Engineer: The binder covers a helical surface that mixes charged side chains with exposed hydrophobic ones, on a DUF2203 domain-containing protein from Planctomycetota.

The target sequence, possibly a single domain, is: MDSPGTIRTPRPPRAAPRRRHFTLEHANRTLPLVRRIVADIVRQHKLVSSLEDKCHIRRPDVPREKQEELTRQYGIELERLRDLAEELSAVGCEIKDWRIGLIDFRSLHQGREIELCWRLGEDRIAFWHEINAGFSGRQPIDEGFFEPRPAEAVAG

The starting 66-residue minibinder is: NEKVREEAKALISYFENKMSKVDRQLLKAALENGGSEEEAEKQYKKVYKEALKEFEKQLKKVLKRQ

Predicted complex (target, then binder):
């Protein structure tokens, strides 16, 4: 029988709420590593996708032993993709599109959260977007990014 | 002969994946210790050169079995 008395109650477990915030400079410093991880992710994702198509669709024209080989290979390559994704997560950024290598770095800019946005093939982090805007809402990091927001921009 | 080709392909894939991971690990360590990408690349080339010698020896053994 439990004894609820004066014993301090531990707080319930929560999802790990830590989200790493990057400055622009810090995000760009991680980019040599991020670029290599993401290049491997894009390549591995293509391989996994191809194997998934071959494995998932029943193909009566494919011999059983070949089907079993494809399934085993799919499992191995999927595990490699998962390991790459874990490497990226350890840096603290988030992959948004596995096919093109689209990456977001959460950042604080002028008191609000934004996403610094980078895609495999871009030399530096040169774009940002609002949290929910995604790639279609990306804007260049230029003179306007650094200017204080006008007071009238708070209308909405 | 087909078995030999399949074993060789698997060995090549294993080597490529292992070296890609070594490359990323060396770069990560360098950046964490205030080093540079250039320093990591220099270390990687040294490690790669040695690993390639062992890989070639293993590949030769596989090819010689058939």
């Amino acid at each position: 029988m439990d004894s609820p008395g004066t014993i301090r109650t531990p707080r319930p477990p929560r999802a790990a709420p830590r989200r790493r915030h990057f400055t622009l400079e810090h995000a760009n410093r991680t980019l040599p590593l991020v670029r290599r991880i993401v290049a491997d992710i894009v390549r591995q994702h293509k391989l996994v996708s191809s194997l998934e198509d071959k494995c998932h669709i029943r193909r009566p024209d494919v011999p059983r032993e070949k089907q079993e080989e494809l399934t085993r290979q799919y499992g191995i390559e999927l595990e490699r993709l998962r390991d790459l994704a874990e490497e990226l997560s350890a840096v603290g950024c988030e992959i948004k599109d596995w096919r093109i290598g689209l990456i977001d770095f959460r950042s604080l800019h002028q008191g609000r959260e934004i996403e610094l946005c980078w895609r495999l093939g871009e030399d530096r982090i040169a774009f940002w977007h609002e949290i929910n805007a995604g790639f279609s809402g990306r804007q260049p990091i230029d003179e306007g990014f650094f200017e204080p927001r006008p007071a009238e921009a708070v209308a909405g | 002969n087909e078995k030999v080709r399949e074993e060789a392909k698997a060995l090549i894939s294993y080597f490529e994946n292992k070296m890609s991971k070594v490359d990323r690990q060396l770069l990560k360590a360098a950046l964490e210790n205030g080093g540079s990408e250039e320093e990591a690349e220099k270390q990687y080339k040294k490690v790669y050169k040695e690993a390639l010698k062992e890989f070639e020896k293993q590949l030769k053994k596989v090819l010689k079995r058939q």

How does it sit?

Analyst: Its first helix supplies most contacts, with help from the second. Every structure here is computed, and each effect on binding is a model's judgment of the interface, not a measurement.

Engineer: The first step is R24E/L27V, in helix 1. What happens?

Analyst: It is predicted to weaken binding sharply. Binder Arg24 starts against target Arg36 and Ile37, forming salt bridges with Asp40 and Glu87, while binder Leu27 covers target Pro32, Leu33 and Arg36. The variant has no reliable placement, plausibly because glutamate repels those acids.

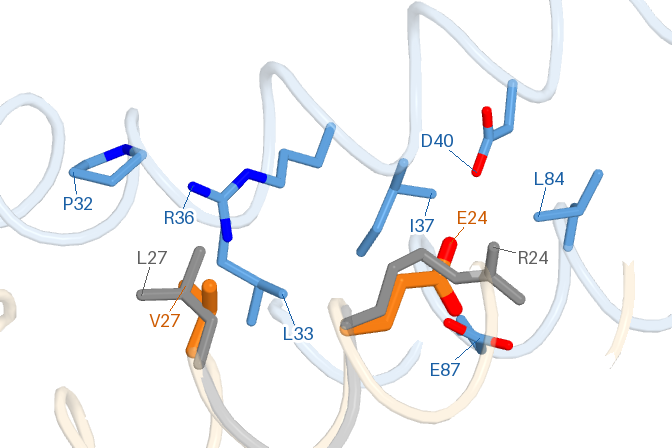
R24E/L27V on the earlier pose near target Leu33, Asp40 and Glu87, with old side chains gray, new ones orange and target residues blue. Here and below, any dashes link polar atoms that lie close in one sampled model; only those that persist from model to model count as bonds in the text.

Engineer: And R24Q/L27F?

Analyst: It underperforms badly in silico, again without a trustworthy pose. Neutral glutamine cannot form salt bridges, though the bulkier phenylalanine may share the blame.

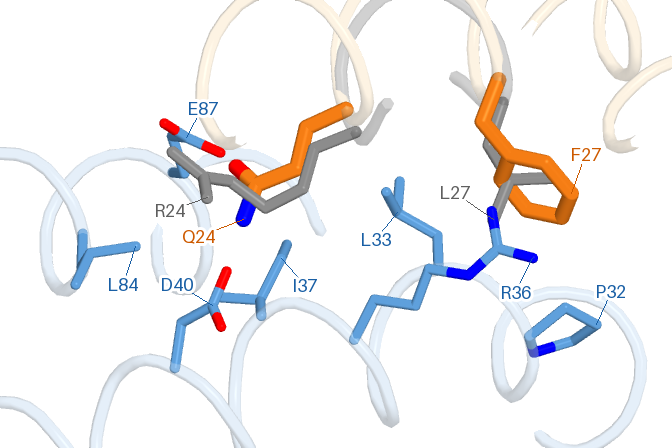
R24Q/L27F on the earlier pose, near target Leu33, Asp40 and Glu87.

Engineer: What about E6V/Y14A, earlier in that helix?

Analyst: The pair is predicted to strengthen binding and becomes the running best. Neither original residue holds a steady contact. Now binder Val6 grazes target Glu69, Ala14 grazes target Arg80, and binder Ser13 gains a hydrogen bond to Arg80. Removing an acid near Glu69 may help, but the substitutions cannot be separated.

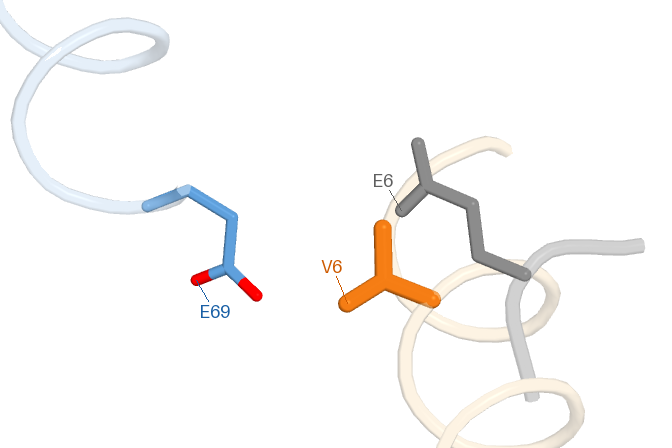
E6V beside target Glu69.

Engineer: Next is K28N/E37S, one in each helix.

Analyst: Predicted binding diminishes greatly. Binder residue 28 still meets target Leu33, but Ser37 rests on target Pro32 without Glu37's salt bridge to target Arg36. Binder Ser13 also loses its hydrogen bond. The missing charge pair is a likely contributor.

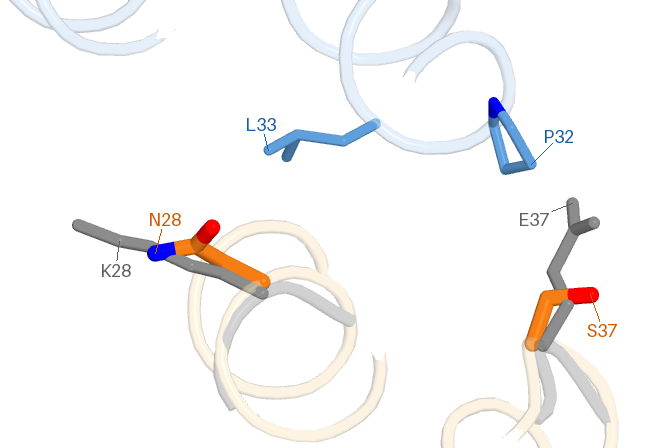
K28N/E37S near target Pro32 and Leu33, with the old binder laid onto the new pose.

Engineer: How does K21E/E37D fare?

Analyst: It underperforms in silico. Binder residue 21 loses its faint touch on target Glu87. Asp37 lies against target Pro32, apparently too short to bridge to Arg36. Binder Leu31 picks up target Thr30, but Ser13's hydrogen bond goes.

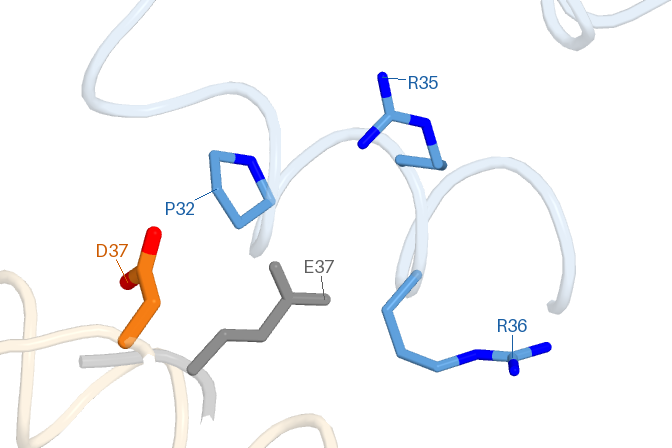
E37D with target Pro32, Arg35 and Arg36.

Engineer: And S20T/L27Y?

Analyst: A steep loss of binding is predicted, with no dependable pose. In the running best, binder Ser20 hydrogen-bonds to target Asp40, and Leu27 lies on target Leu33 and Arg36. Branched threonine or large, polar tyrosine could crowd these spots.

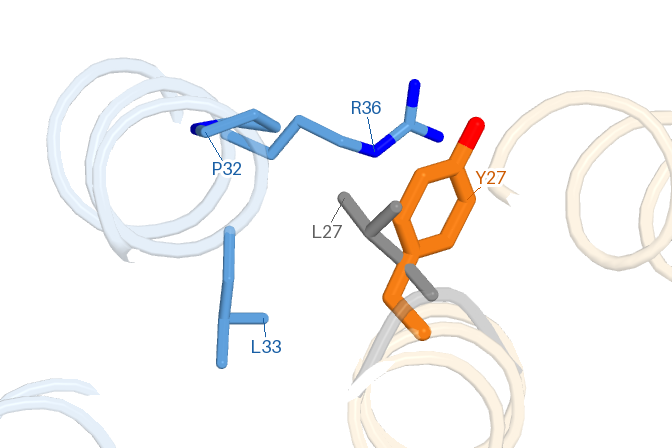
L27Y near target Pro32, Leu33 and Arg36.

Engineer: What does R24F/L27M do?

Analyst: It underperforms heavily in silico, and its placement is uncertain. Binder Arg24 by now also contacts target Leu84. Phenylalanine could offer hydrophobic packing but cannot pair with the target's acids. Methionine's share is unclear.

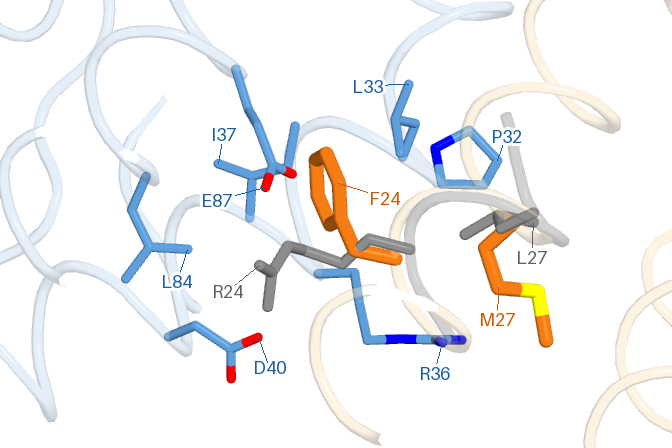
R24F/L27M on the earlier pose, near target Leu33, Asp40, Leu84 and Glu87.

Engineer: Then L27F/E37R?

Analyst: This is predicted to diminish binding. Binder Phe27 keeps leucine's contacts and adds target Pro32, but Arg37 trades the salt bridge for likely repulsion from target Arg35. Binder Ser13 and Asn17 both let go of target Arg80.

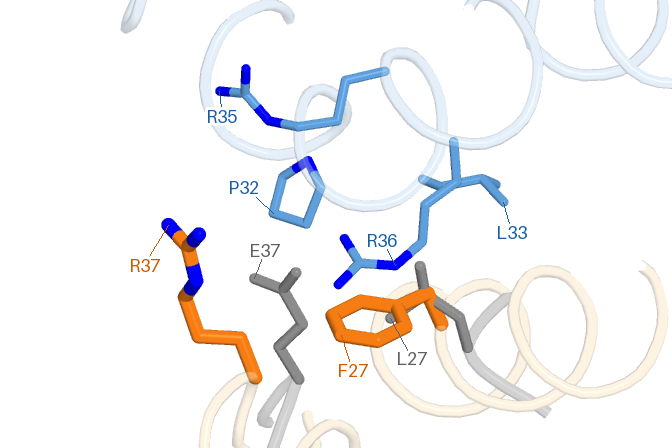
L27F/E37R with target Pro32, Leu33, Arg35 and Arg36.

Engineer: What comes of S13Y/L31S?

Analyst: Binding is predicted to weaken greatly. Binder Tyr13 reaches target Leu47 and hydrogen-bonds to Glu77 and Arg80, while Ser31, like the leucine before it, only skims the target. However, binder Asn17 loses target Arg80 and binder Glu37 loses its salt bridge, so local gains may come at the expense of overall fit.

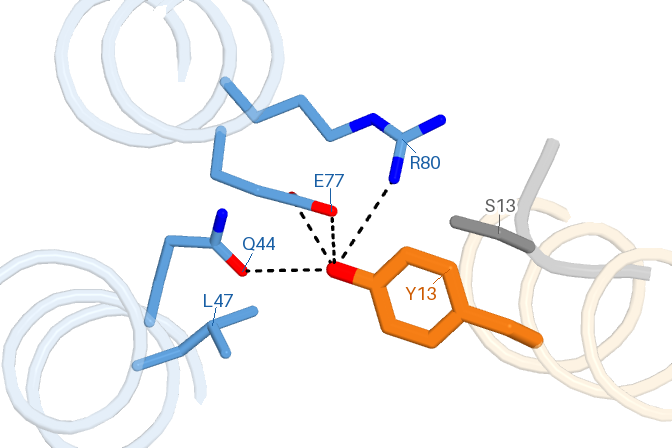
S13Y among target Gln44, Leu47, Glu77 and Arg80.

Engineer: And N17Y/S20A, midway along helix 1?

Analyst: It outperforms the running best in silico and replaces it. Binder Tyr17 lies against target Arg80, as asparagine does, perhaps offering a broader face to the flat guanidinium group. Ala20 gives up the hydrogen bond to target Asp40 but suits a helix. Binder Arg24's packing on target Glu87 and binder Glu37's salt bridge also go, so contacts alone don't explain the gain.

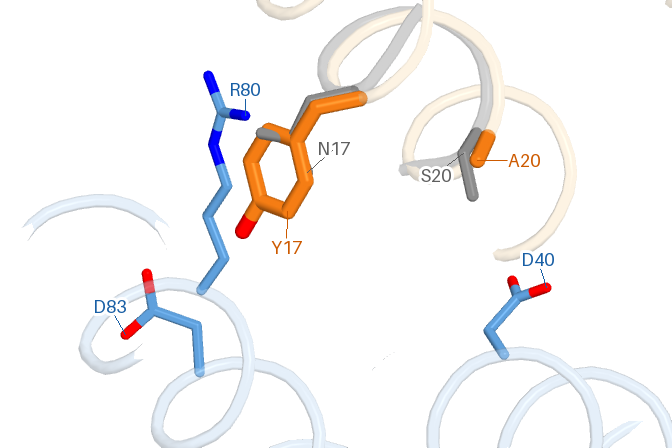
N17Y/S20A with target Asp40, Arg80 and Asp83.

Engineer: How about E2I/A20G?

Analyst: Predicted binding is essentially unchanged, so the running best stays. Binder Glu2 only brushes target Lys66, and Ala20 target Asp40. Neither replacement holds a steady contact, so little seems at stake.

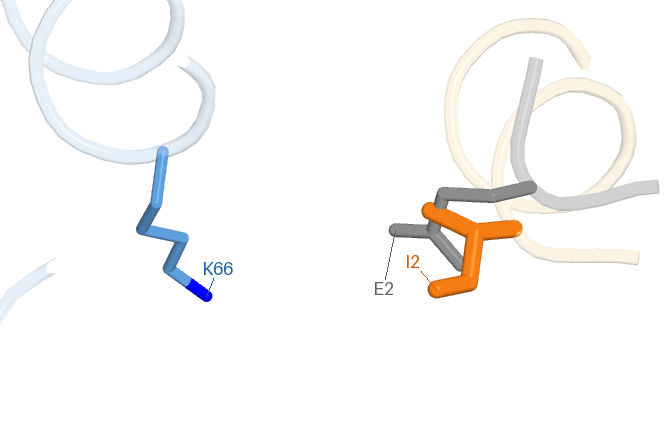
E2I near target Lys66.

Engineer: Now A14G/R24Q?

Analyst: It underperforms severely in silico, with no credible pose. Binder Ala14 has little contact to lose, which points to Arg24's missing salt bridges, although glycine may also loosen the helix.

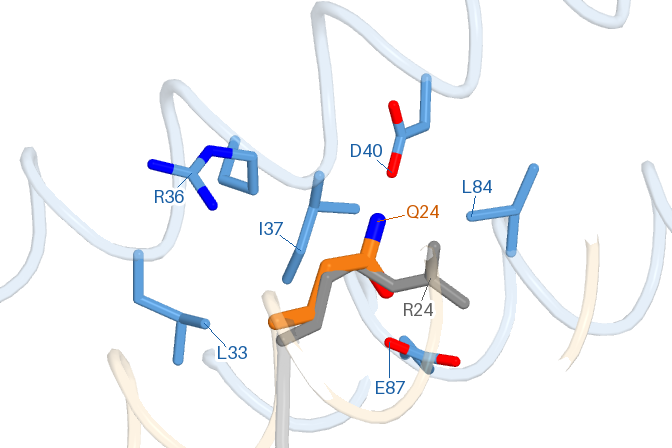
R24Q on the earlier pose, near target Ile37, Asp40, Leu84 and Glu87.

Engineer: And D23E/K61E?

Analyst: It comes out about level in silico and is not kept. Binder Glu23 preserves aspartate's salt bridge to target Arg36 and adds packing there, suggesting either acid serves. Binder residue 61, in helix 2, has no stable contact either way.

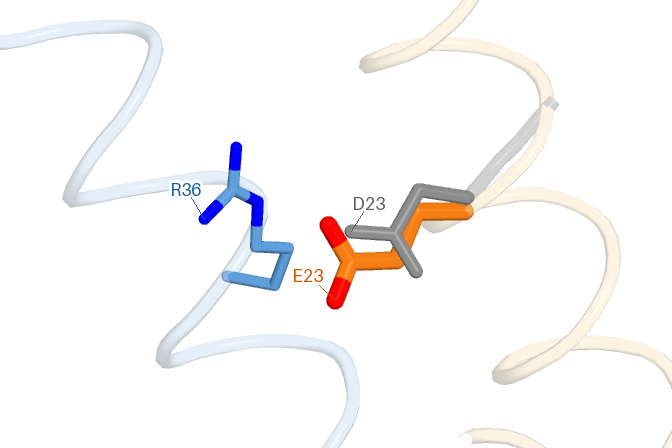
D23E beside target Arg36.

Engineer: What about V6F/L27R?

Analyst: It is predicted to weaken binding. Binder Phe6 sits more fully against target Glu69 than valine does. Arg27 keeps target Leu33 but brings positive charge close to target Arg36, the likelier cost.

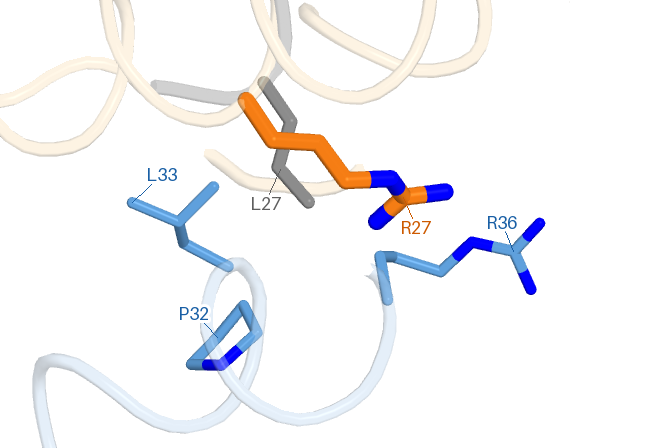
L27R with target Pro32, Leu33 and Arg36.

Engineer: And E2F/L27V?

Analyst: This step is predicted to boost binding and becomes the running best. Binder Phe2 settles against target Glu65 and Lys66, and Val27 spans target Pro32, Leu33 and Arg36, where leucine now holds only Leu33. Binder Ser13 adds a hydrogen bond to target Glu77, and binder Glu37 bridges to target Arg35. Either substitution could drive the gain, but valine's fit here implicates R24E in the first step's collapse.

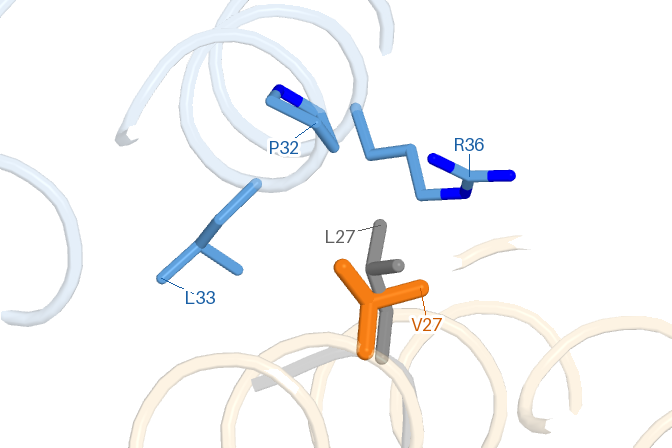
L27V with target Pro32, Leu33 and Arg36.

Engineer: How does F2Y/K21N do?

Analyst: It underperforms by a wide margin in silico. Binder Tyr2 keeps target Lys66 but loses Glu65, while Asn21 grazes target Glu87 as lysine does. Losing positive charge near that acid may matter, but these small contact changes don't explain so large a drop.

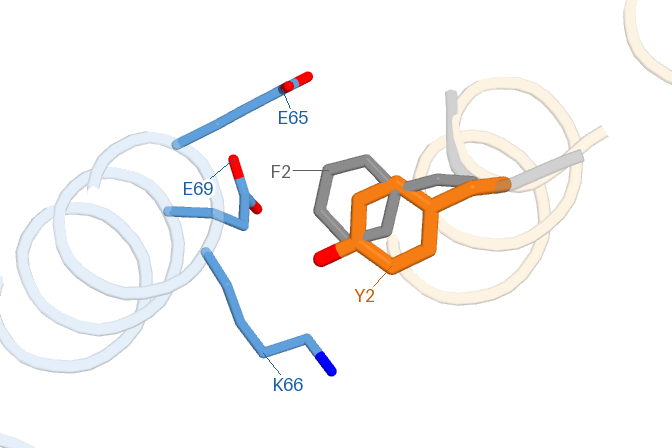
F2Y with target Glu65, Lys66 and Glu69.

Engineer: Which design is best overall?

Analyst: The one carrying E2F/E6V/Y14A/N17Y/S20A/L27V, which far outperforms the start in silico and has a confidently predicted interface.

Its sequence is: NFKVRVEAKALISAFEYKMAKVDRQLVKAALENGGSEEEAEKQYKKVYKEALKEFEKQLKKVLKRQ

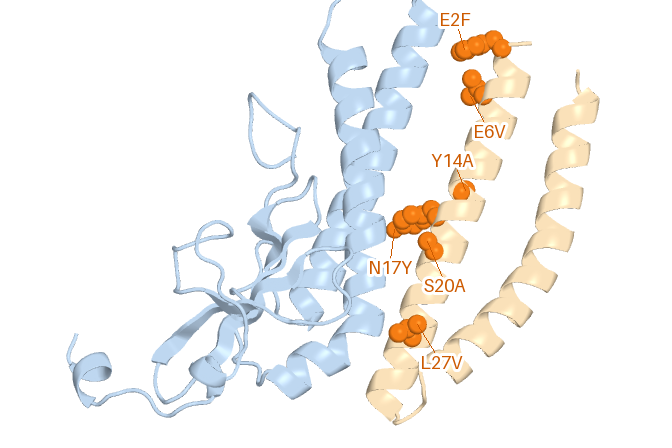
The final complex, with the target pale blue, the binder pale orange and side chains that differ from the start as orange spheres.

Engineer: So what does this target want from a binder?

Analyst: The predictions favor arginine at binder position 24, lying across target Ile37 and Leu84 and pairing with Asp40 and Glu87. They favor an acid at binder 23 and glutamates at 37 and 41 around target Arg36, with 37 also reaching Arg35. Binder 27 suits a compact hydrophobic residue over target Pro32 and Leu33, beside binder Lys28. Toward target Arg80, the favored design offers Ser13 and Tyr17, with alanines at 14 and 20, while its Phe2 and Val6 cover target Glu65, Lys66 and Glu69.

Substitutions always come in pairs here, so individual roles are inferred. Still, the predictions argue against replacing binder Arg24, Glu37 or Lys21, putting large aromatics at 27, or bringing positive charge near target Arg35 and Arg36.